User: On a loop of the target, one asparagine lies against two aromatic side chains of a nanobody's framework. The target is an NlpE N-terminal domain-containing protein from Flavobacterium, possibly just one domain of it.

Target sequence: MKKLLLIPVLLTMSFCDTANPNKSNMTTIINSECPSDGKCTIQLLKNKSMDKKIDGIGKLFYQLVDSDNKSVIIYEYNRNTEEGLQDGQHKEEIVFEIDNGVFDLKLKDAQLENVKMLFGRHCFCRGQAGFFAVSKGTLNLSQKESHVTFGLDFKVDEVPQLYTKVNATVVK

Starting nanobody: QVQLQESGGGLVQAGGSLRLSCAASGSTIIDNPVTWYRQAPGKQREWVATMLNDDLKLYASSVEGRFTLSRDNAKNTVYLQMNSLKPEDTAVYYCNLIADYGQYWGQGTQVTVSS

A model of the two together, with the target as the first chain:
């Protein structure tokens, strides 16, 4: 009688998720160029809206206000600064709002006001800082339950820009 | 189960052309972003191009004017036409689909551009 030695194979292998090994977690991604001398970030602020205002000296700005049905996207470039340099700070931002219930949004030129799109330039650069309405460009946006994906091409004639394109996926 | 399959890579001389394909199954490309990335040995993955729809095609500055996105919705496939190839374009090219509360990756296709 031949005794068959059955070696029990204990499956101690650490499996990756076998449902789809090529899947990765949803993360916020910027798929557009950022100037190499700084950092670019993006965030989505749920249940916020933009309230555009003019200050006491006639300069445009905005405030975030609570909203049941809108969200605000803020994309920022921040220049890397050396410690102690006061006049080296440079920030450029794009801010706009979206309806929480919109699945697809395609806006061109003057239609960019429909999302209250502003370009903010914040620097020690007299006459070339502040907020400016964005009325030239194209926004294409897709909103899902878990994330927003968008591409923006824009131009602001009033001041210089370090970037004219933003492509991102933002986790809600 | 969402799956992506890249194809169309190979060896080509500088100045030549290749067309890459990203065939998707288990999810549609129609309303879902498809992105091409590439990675050369010893380098970080680099964004190449993103297609959200026929009106939204974005390219990295290093490839703009040379690479063109298109798609065939009936085949659920995105294409990357790569013209005027340079040795610097040598990399493994990956497609990425954002759908179903996740990101999905193909296995990659090698592109090698000889001088």
């Amino acid at each position: 009688m031949k005794k068959l030695l059955l070696i029990p194979v204990l499956l101690t292998m650490s499996f990756c998720d076998t449902a789809n090994p090529n899947k990765s977690n949803m993360t916020t991604i910027i798929n557009s160029e950022c100037p190499s001398d700084g950092k670019c970030t993006i965030q989505l602020l749920k249940n916020k809206s933009m309230d555009k205002k003019i200050d006491g000296i006639g300069k445009l700005f905005y405030q975030l206000v609570d909203s049941d049905n809108k969200s605000v996207i803020i994309y920022e470039y921040n220049r890397n600064t050396e410690e102690g340099l006061q006049d080296g700070q440079h920030k450029e931002e794009i801010v706009f709002e979206i309806d929480n219930g919109v699945f697809d949004l395609k806006l061109k030129d003057a239609q960019l006001e429909n999302v209250k799109m502003l370009f903010g330039r914040h620097c020690f650069c007299r006459g070339q800082a502040g907020f400016f309405a964005v009325s030239k460009g194209t926004l294409n946006l897709s909103q899902k339950e878990s994330h927003v994906t968008f591409g923006l091409d824009f131009k602001v004639d009033e001041v210089p820009q370090l970037y004219t394109k933003v492509n991102a996926t933002v986790v809600k | 189960q969402v799956q992506l399959q890249e194809s169309g890579g190979g060896l080509v001389q500088a100045g030549g052309s290749l067309r890459l394909s990203c065939a998707a199954s288990g999810s549609t490309i129609i309303d879902n972003p498809v992105t091409w990335y590439r990675q050369a040995p010893g380098k970080q993955r680099e964004w190449v191009a993103t297609m959200l729809n026929d009106d939204l095609k974005l390219y990295a500055s290093s490839v703009e004017g040379r690479f063109t996105l298109s798609r065939d919705n009936a085949k659920n496939t995105v294409y990357l036409q790569m013209n005027s190839l340079k040795p610097e374009d040598t990399a493994v090219y990956y497609c990425n689909l954002i759908a179903d509360y996740g990101q999905y990756w193909g296995q990659g296709t090698q592109v090698t551009v000889s001088s």

How do they fit together?

Expert: That asparagine, target N31, hydrogen bonds to binder Y37 and rests against binder W47. CDR2 lies across the target's strands around N140 and G151, while the end of CDR3 and the adjoining framework pair backbones with target N22 and S24. Numbering is sequential along each chain, not an antibody scheme. All structures and shifts in binding here are computed, and none is measured.

User: The first round changes the binder's CDR3 with Y104S. What happens?

Expert: Y104 rests against target K23. With serine, the design ranks about the same, so the starting sequence remains the current lead. S104 has no lasting contact, and the pose shifts: binder D55 loses its salt bridge to target K106, while CDR2 gains other contacts that may compensate.

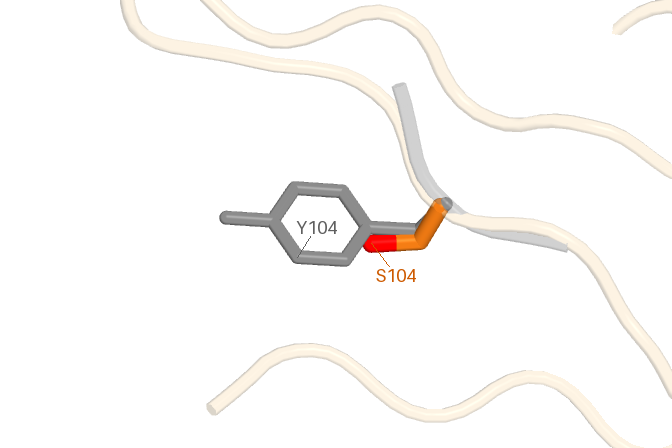
Y104S, with the old binder overlaid on the new pose, has the old side chain gray and the new one orange; target residues, blue in close-ups, are too distant to appear. The close-ups each come from a single predicted structure, whose polar contacts are dashed; a bond that most other predictions lack is treated as absent in the text.

User: What about N32V in CDR1 with L58N in CDR2?

Expert: N32 only grazes target K144, and L58 lies against target G151 and N167. The pair gives a better predicted binder and becomes the current lead. V32 makes no persistent contact, whereas N58 hydrogen bonds to the backbone of target N31 and meets S32 and K165. An amide may suit those polar neighbours, but neither change is isolated.

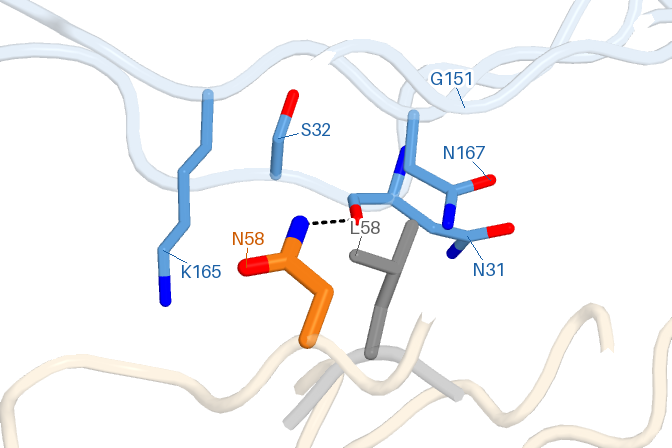
L58N is shown with target N31, S32, G151, K165 and N167.

User: And L56Q, also in CDR2?

Expert: L56 sits on target N140 and G151. Glutamine is expected to hurt, so leucine stays. Q56 hydrogen bonds to target N140, but that apparently does not repay the loss of nonpolar cover over the strand.

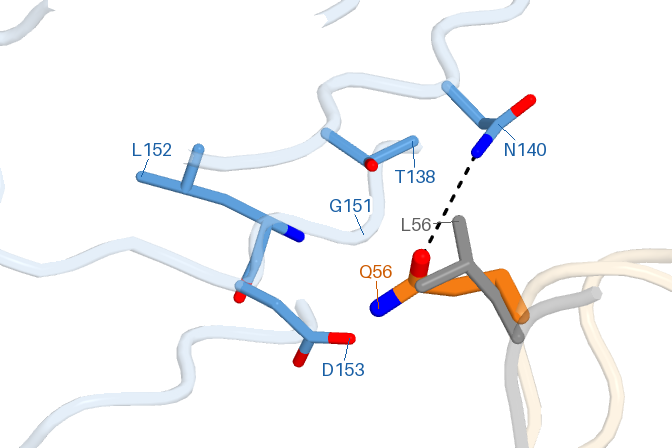
L56Q is shown with target T138, N140, G151, L152 and D153.

User: Suppose CDR2 takes T50S and L52Q together.

Expert: T50 leans on target N31, and L52 on target N140. This variant ranks far lower and is dropped. S50 hydrogen bonds to the backbone of target N31, while Q52 only brushes target T149. Lost packing is a plausible cause, though either change could be responsible.

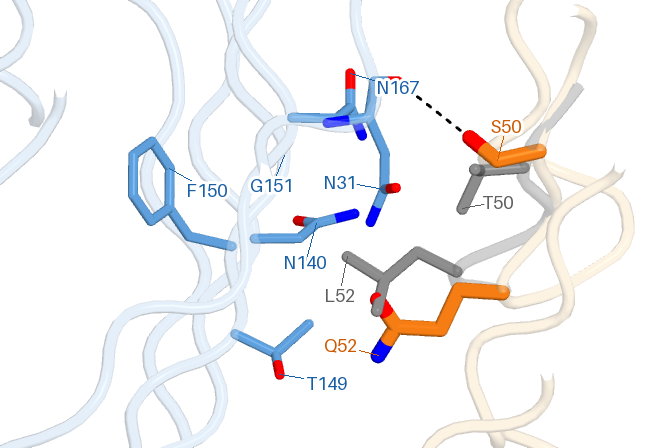
T50S and L52Q appear with target N31, N140, T149 and G151.

User: How does Y104E fare?

Expert: It replaces the tyrosine lying against target K23. By the model, the design is much less likely to bind. E104 forms no salt bridge with the lysine and scarcely reaches target A19. The pose shifts, and binder Q103 and W105 lose their backbone pairing with target S24 and N22. Since serine is tolerated in the starting design, the charge may matter more than the missing ring.

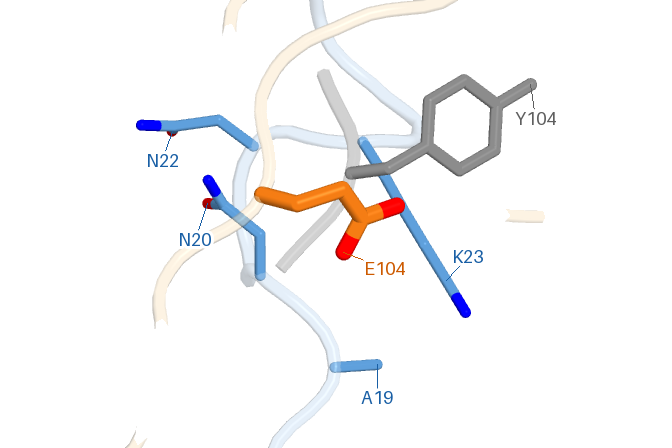
Y104E is shown with target A19, N20, N22 and K23.

User: What does D100G do in CDR3?

Expert: D100 forms a salt bridge with target K144 in the current lead. The glycine version is a poorer predicted binder and is set aside. G100 makes a backbone hydrogen bond to target S146, which probably cannot make up for the lost charge pair and a floppier loop.

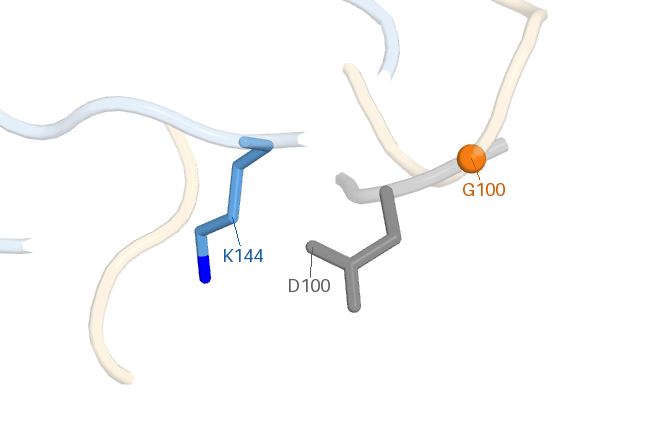
D100G is shown with target K144.

User: And P33L in CDR1?

Expert: P33 sits against target T149. Leucine is expected to hurt badly, so proline is kept. L33 still touches target T149 and also reaches N31, so the contacts alone do not explain the drop. Proline's compact, rigid ring may be holding the loop in shape.

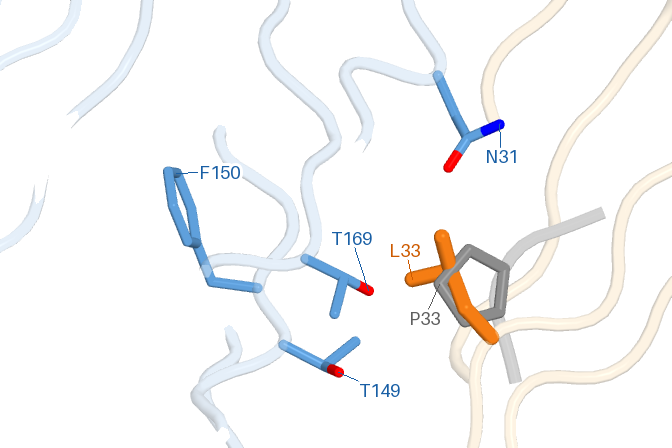
P33L appears with target N31, T149, F150 and T169.

User: What if L56Q is combined with Y101I in CDR3?

Expert: L56 covers target N140 and G151, while Y101 has only a glancing contact with target K23. Together the changes rank far lower, and neither is kept. Q56 touches and hydrogen bonds to both of leucine's partners, and I101 still just grazes target K23. Binder Q103 and W105 each lose a hydrogen bond. L56Q alone costs less, which suggests Y101I adds to the damage.

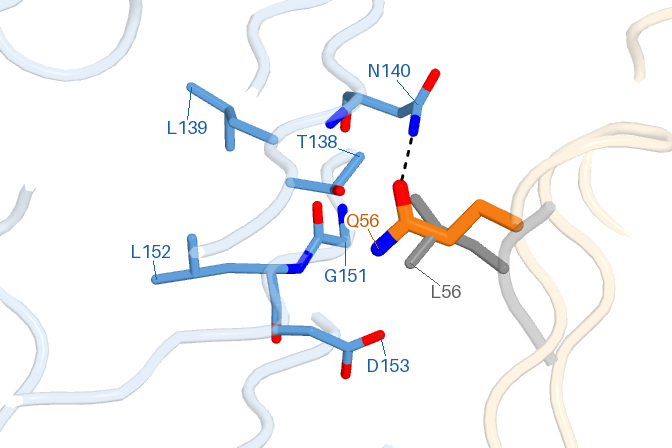
L56Q is shown with target T138, L139, N140, G151, L152 and D153.

User: How about A99V with Y104S, both in CDR3?

Expert: A99 lightly touches target M26 and H147, and Y104 lies on target K23. This combination is a far poorer predicted binder, so the current lead stands. No reliable pose emerges from which to read contacts. Valine may crowd the loop, but the neutral result for Y104S comes from the starting design, so the blame is uncertain.

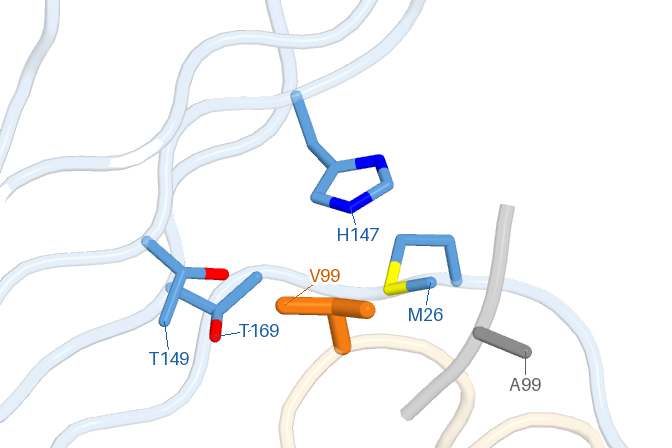
A99V, overlaid on the earlier design's pose, appears with target M26, H147, T149 and T169.

User: And N53S in CDR2 with Y104N?

Expert: N53 just reaches target N140, and Y104 again gives up its place against target K23. The model makes this design much less likely to bind, and it is discarded. It cannot be placed on the target with confidence, and this round cannot separate the two changes.

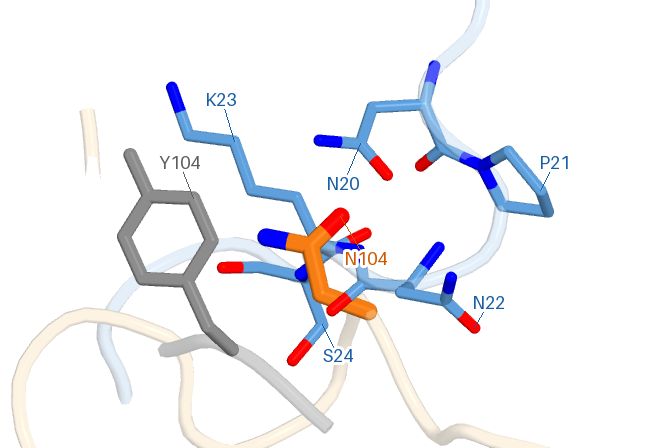
Y104N, overlaid on the earlier design's pose, appears with target N20, P21, N22, K23 and S24.

User: What does Y101V do by itself?

Expert: Y101 makes only its faint contact with target K23. Valine ranks lower, so tyrosine remains. V101 touches the lysine just as lightly, yet the pose shifts. Direct contacts offer little explanation; a beta-branched residue may alter the shape of CDR3, which would also fit the round containing Y101I.

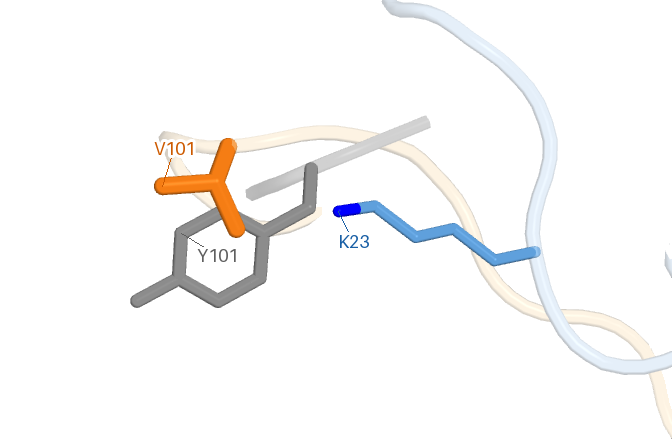
Y101V is shown with target K23.

User: And N53S alone?

Expert: N53 sits at the fringe of target N140. The change is expected to hurt and is not carried forward. S53 actually gains a hydrogen bond to target N140, so the contacts leave the cost unexplained. The loss is smaller than with Y104N included, suggesting that both changes contribute in that pair.

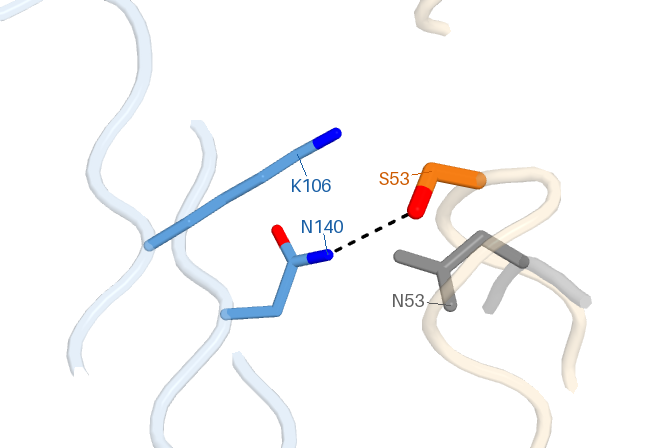
N53S is shown with target K106 and N140.

User: What happens with L56F?

Expert: Leucine's partners are target N140 and G151. With phenylalanine the design is more likely to bind, by the model, and becomes the current lead. F56 keeps both partners and spreads onto target T138, L152 and D153, while binder N58 gains a hydrogen bond to target D153. Glycine has no side chain, so target G151 probably leaves a flat, open patch that a ring covers well.

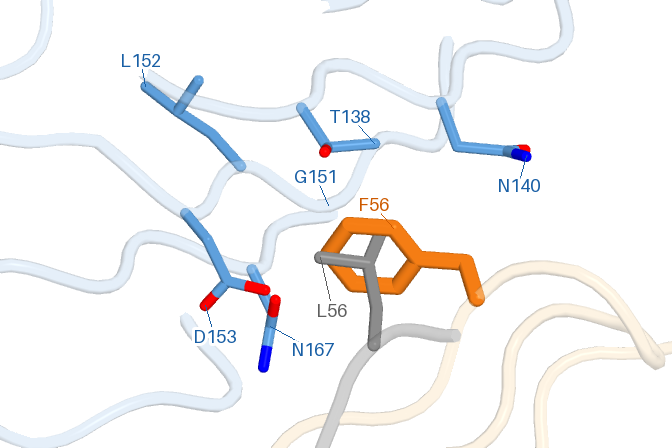
L56F appears with target T138, N140, G151, L152, D153 and N167.

User: What about I98D in CDR3?

Expert: I98 nestles against target M26. Aspartate makes a much poorer predicted binder, so isoleucine stays. D98 hydrogen bonds to target H147 and T149, but partly burying a charge beside methionine probably costs more than those bonds return.

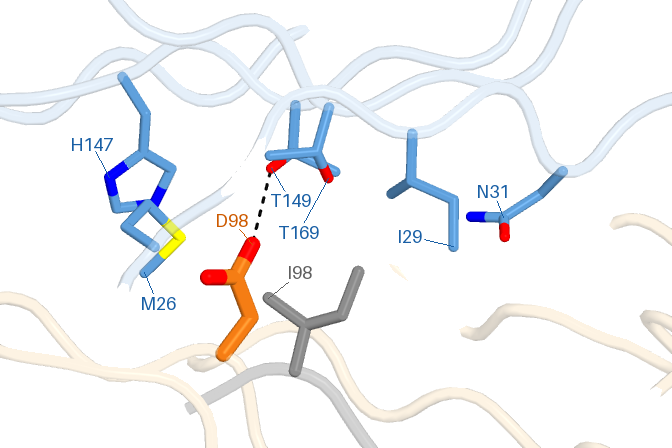
I98D is shown with target M26, I29, H147 and T149.

User: How does F56S compare?

Expert: F56 spans target T138, N140, G151, L152 and D153. Serine ranks far lower and is rejected. The prediction settles on no dependable pose, perhaps because so small a residue leaves the patch bare. Across this position, both polar side chains trail leucine or phenylalanine, which points to a need for broad nonpolar cover.

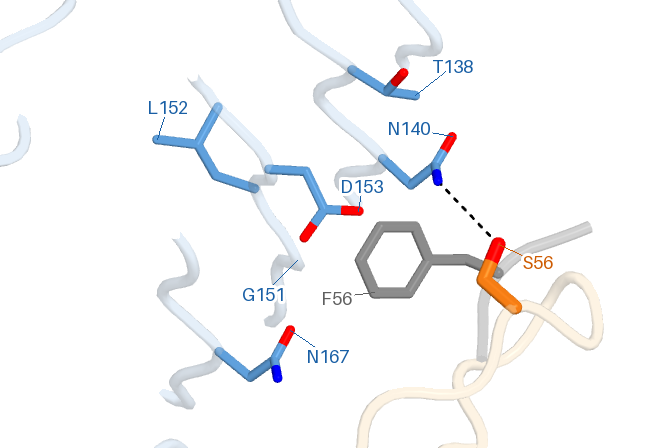
F56S appears with target T138, N140, G151, L152, D153 and N167.

User: And P33F?

Expert: P33 still rests on target T149. The change is expected to hurt severely, and proline is retained. F33 reaches target T149, F150 and G151, but binder L52, F56 and N58 each lose a contact. The ring may displace CDR2, and as with leucine, the loop loses proline's compactness and rigidity.

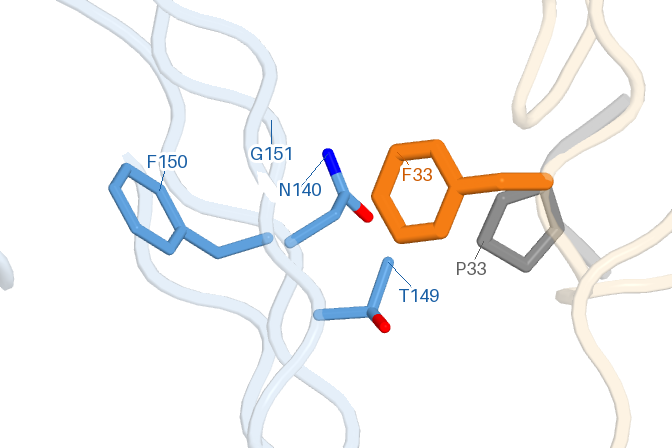
P33F, with the old binder overlaid on the new pose, appears with target N140, T149, F150 and G151.

User: What does Q103Y do in CDR3?

Expert: Q103 pairs its backbone with target S24. Tyrosine gives a better predicted binder and becomes the current lead. Y103 keeps the pairing, lies against target M26, T27, I29 and T169, and hydrogen bonds to the backbone of T27. Binder I98 loses its contact with target M26. The ring seems to fill a partly nonpolar hollow while its hydroxyl finds a polar partner.

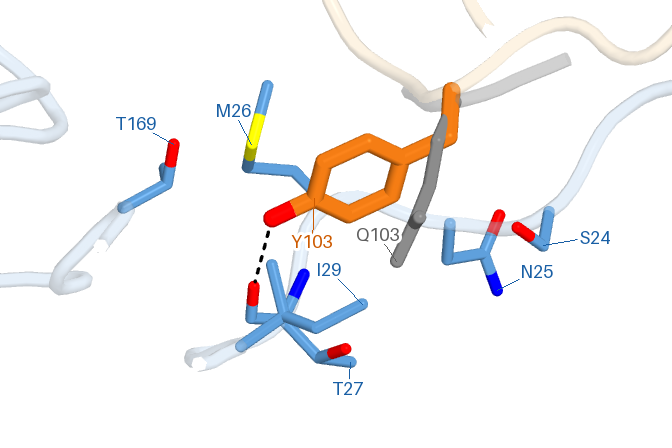
Q103Y is shown with target S24, N25, M26, T27, I29 and T169.

User: Which design is best overall?

Expert: The one carrying N32V, L56F, L58N and Q103Y. It ranks far higher than the start, and its predicted interface is confident.

Final nanobody: QVQLQESGGGLVQAGGSLRLSCAASGSTIIDVPVTWYRQAPGKQREWVATMLNDDFKNYASSVEGRFTLSRDNAKNTVYLQMNSLKPEDTAVYYCNLIADYGYYWGQGTQVTVSS

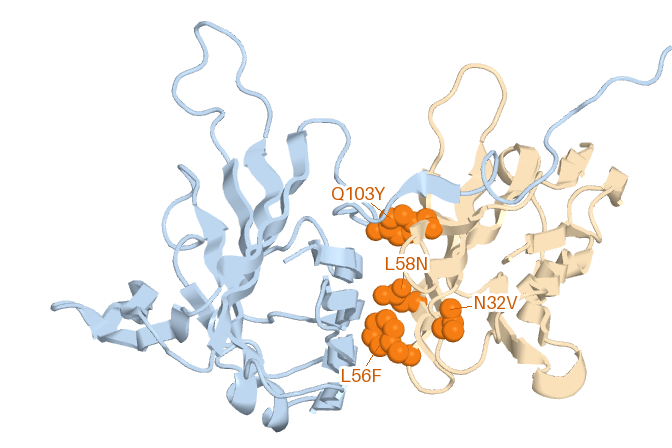
The whole final complex has the target pale blue, the binder pale orange and the side chains that differ from the start as orange spheres.

User: So what does this target want from a binder?

Expert: The predictions favor two aromatic anchors: phenylalanine at binder position 56 over target G151 and its neighbours, and tyrosine at 103 against target M26 and I29. They also favor keeping the backbone pairing of binder Y103 and W105 with target S24 and N22, and binder Y37 and W47 around target N31.

Polar contacts surround these. Binder D55 and E64 pair with target K106 and K165, and binder N58 hydrogen bonds to target D153 and N167, though its benefit is never separated from that of V32. The predictions also prefer retaining binder P33, N53, I98, D100 and Y101.

They disfavor small or polar side chains at 56, bulk at 33, acids at 98 or 104, and valine at 101. Here, a new hydrogen bond is seldom predicted to pay for lost packing.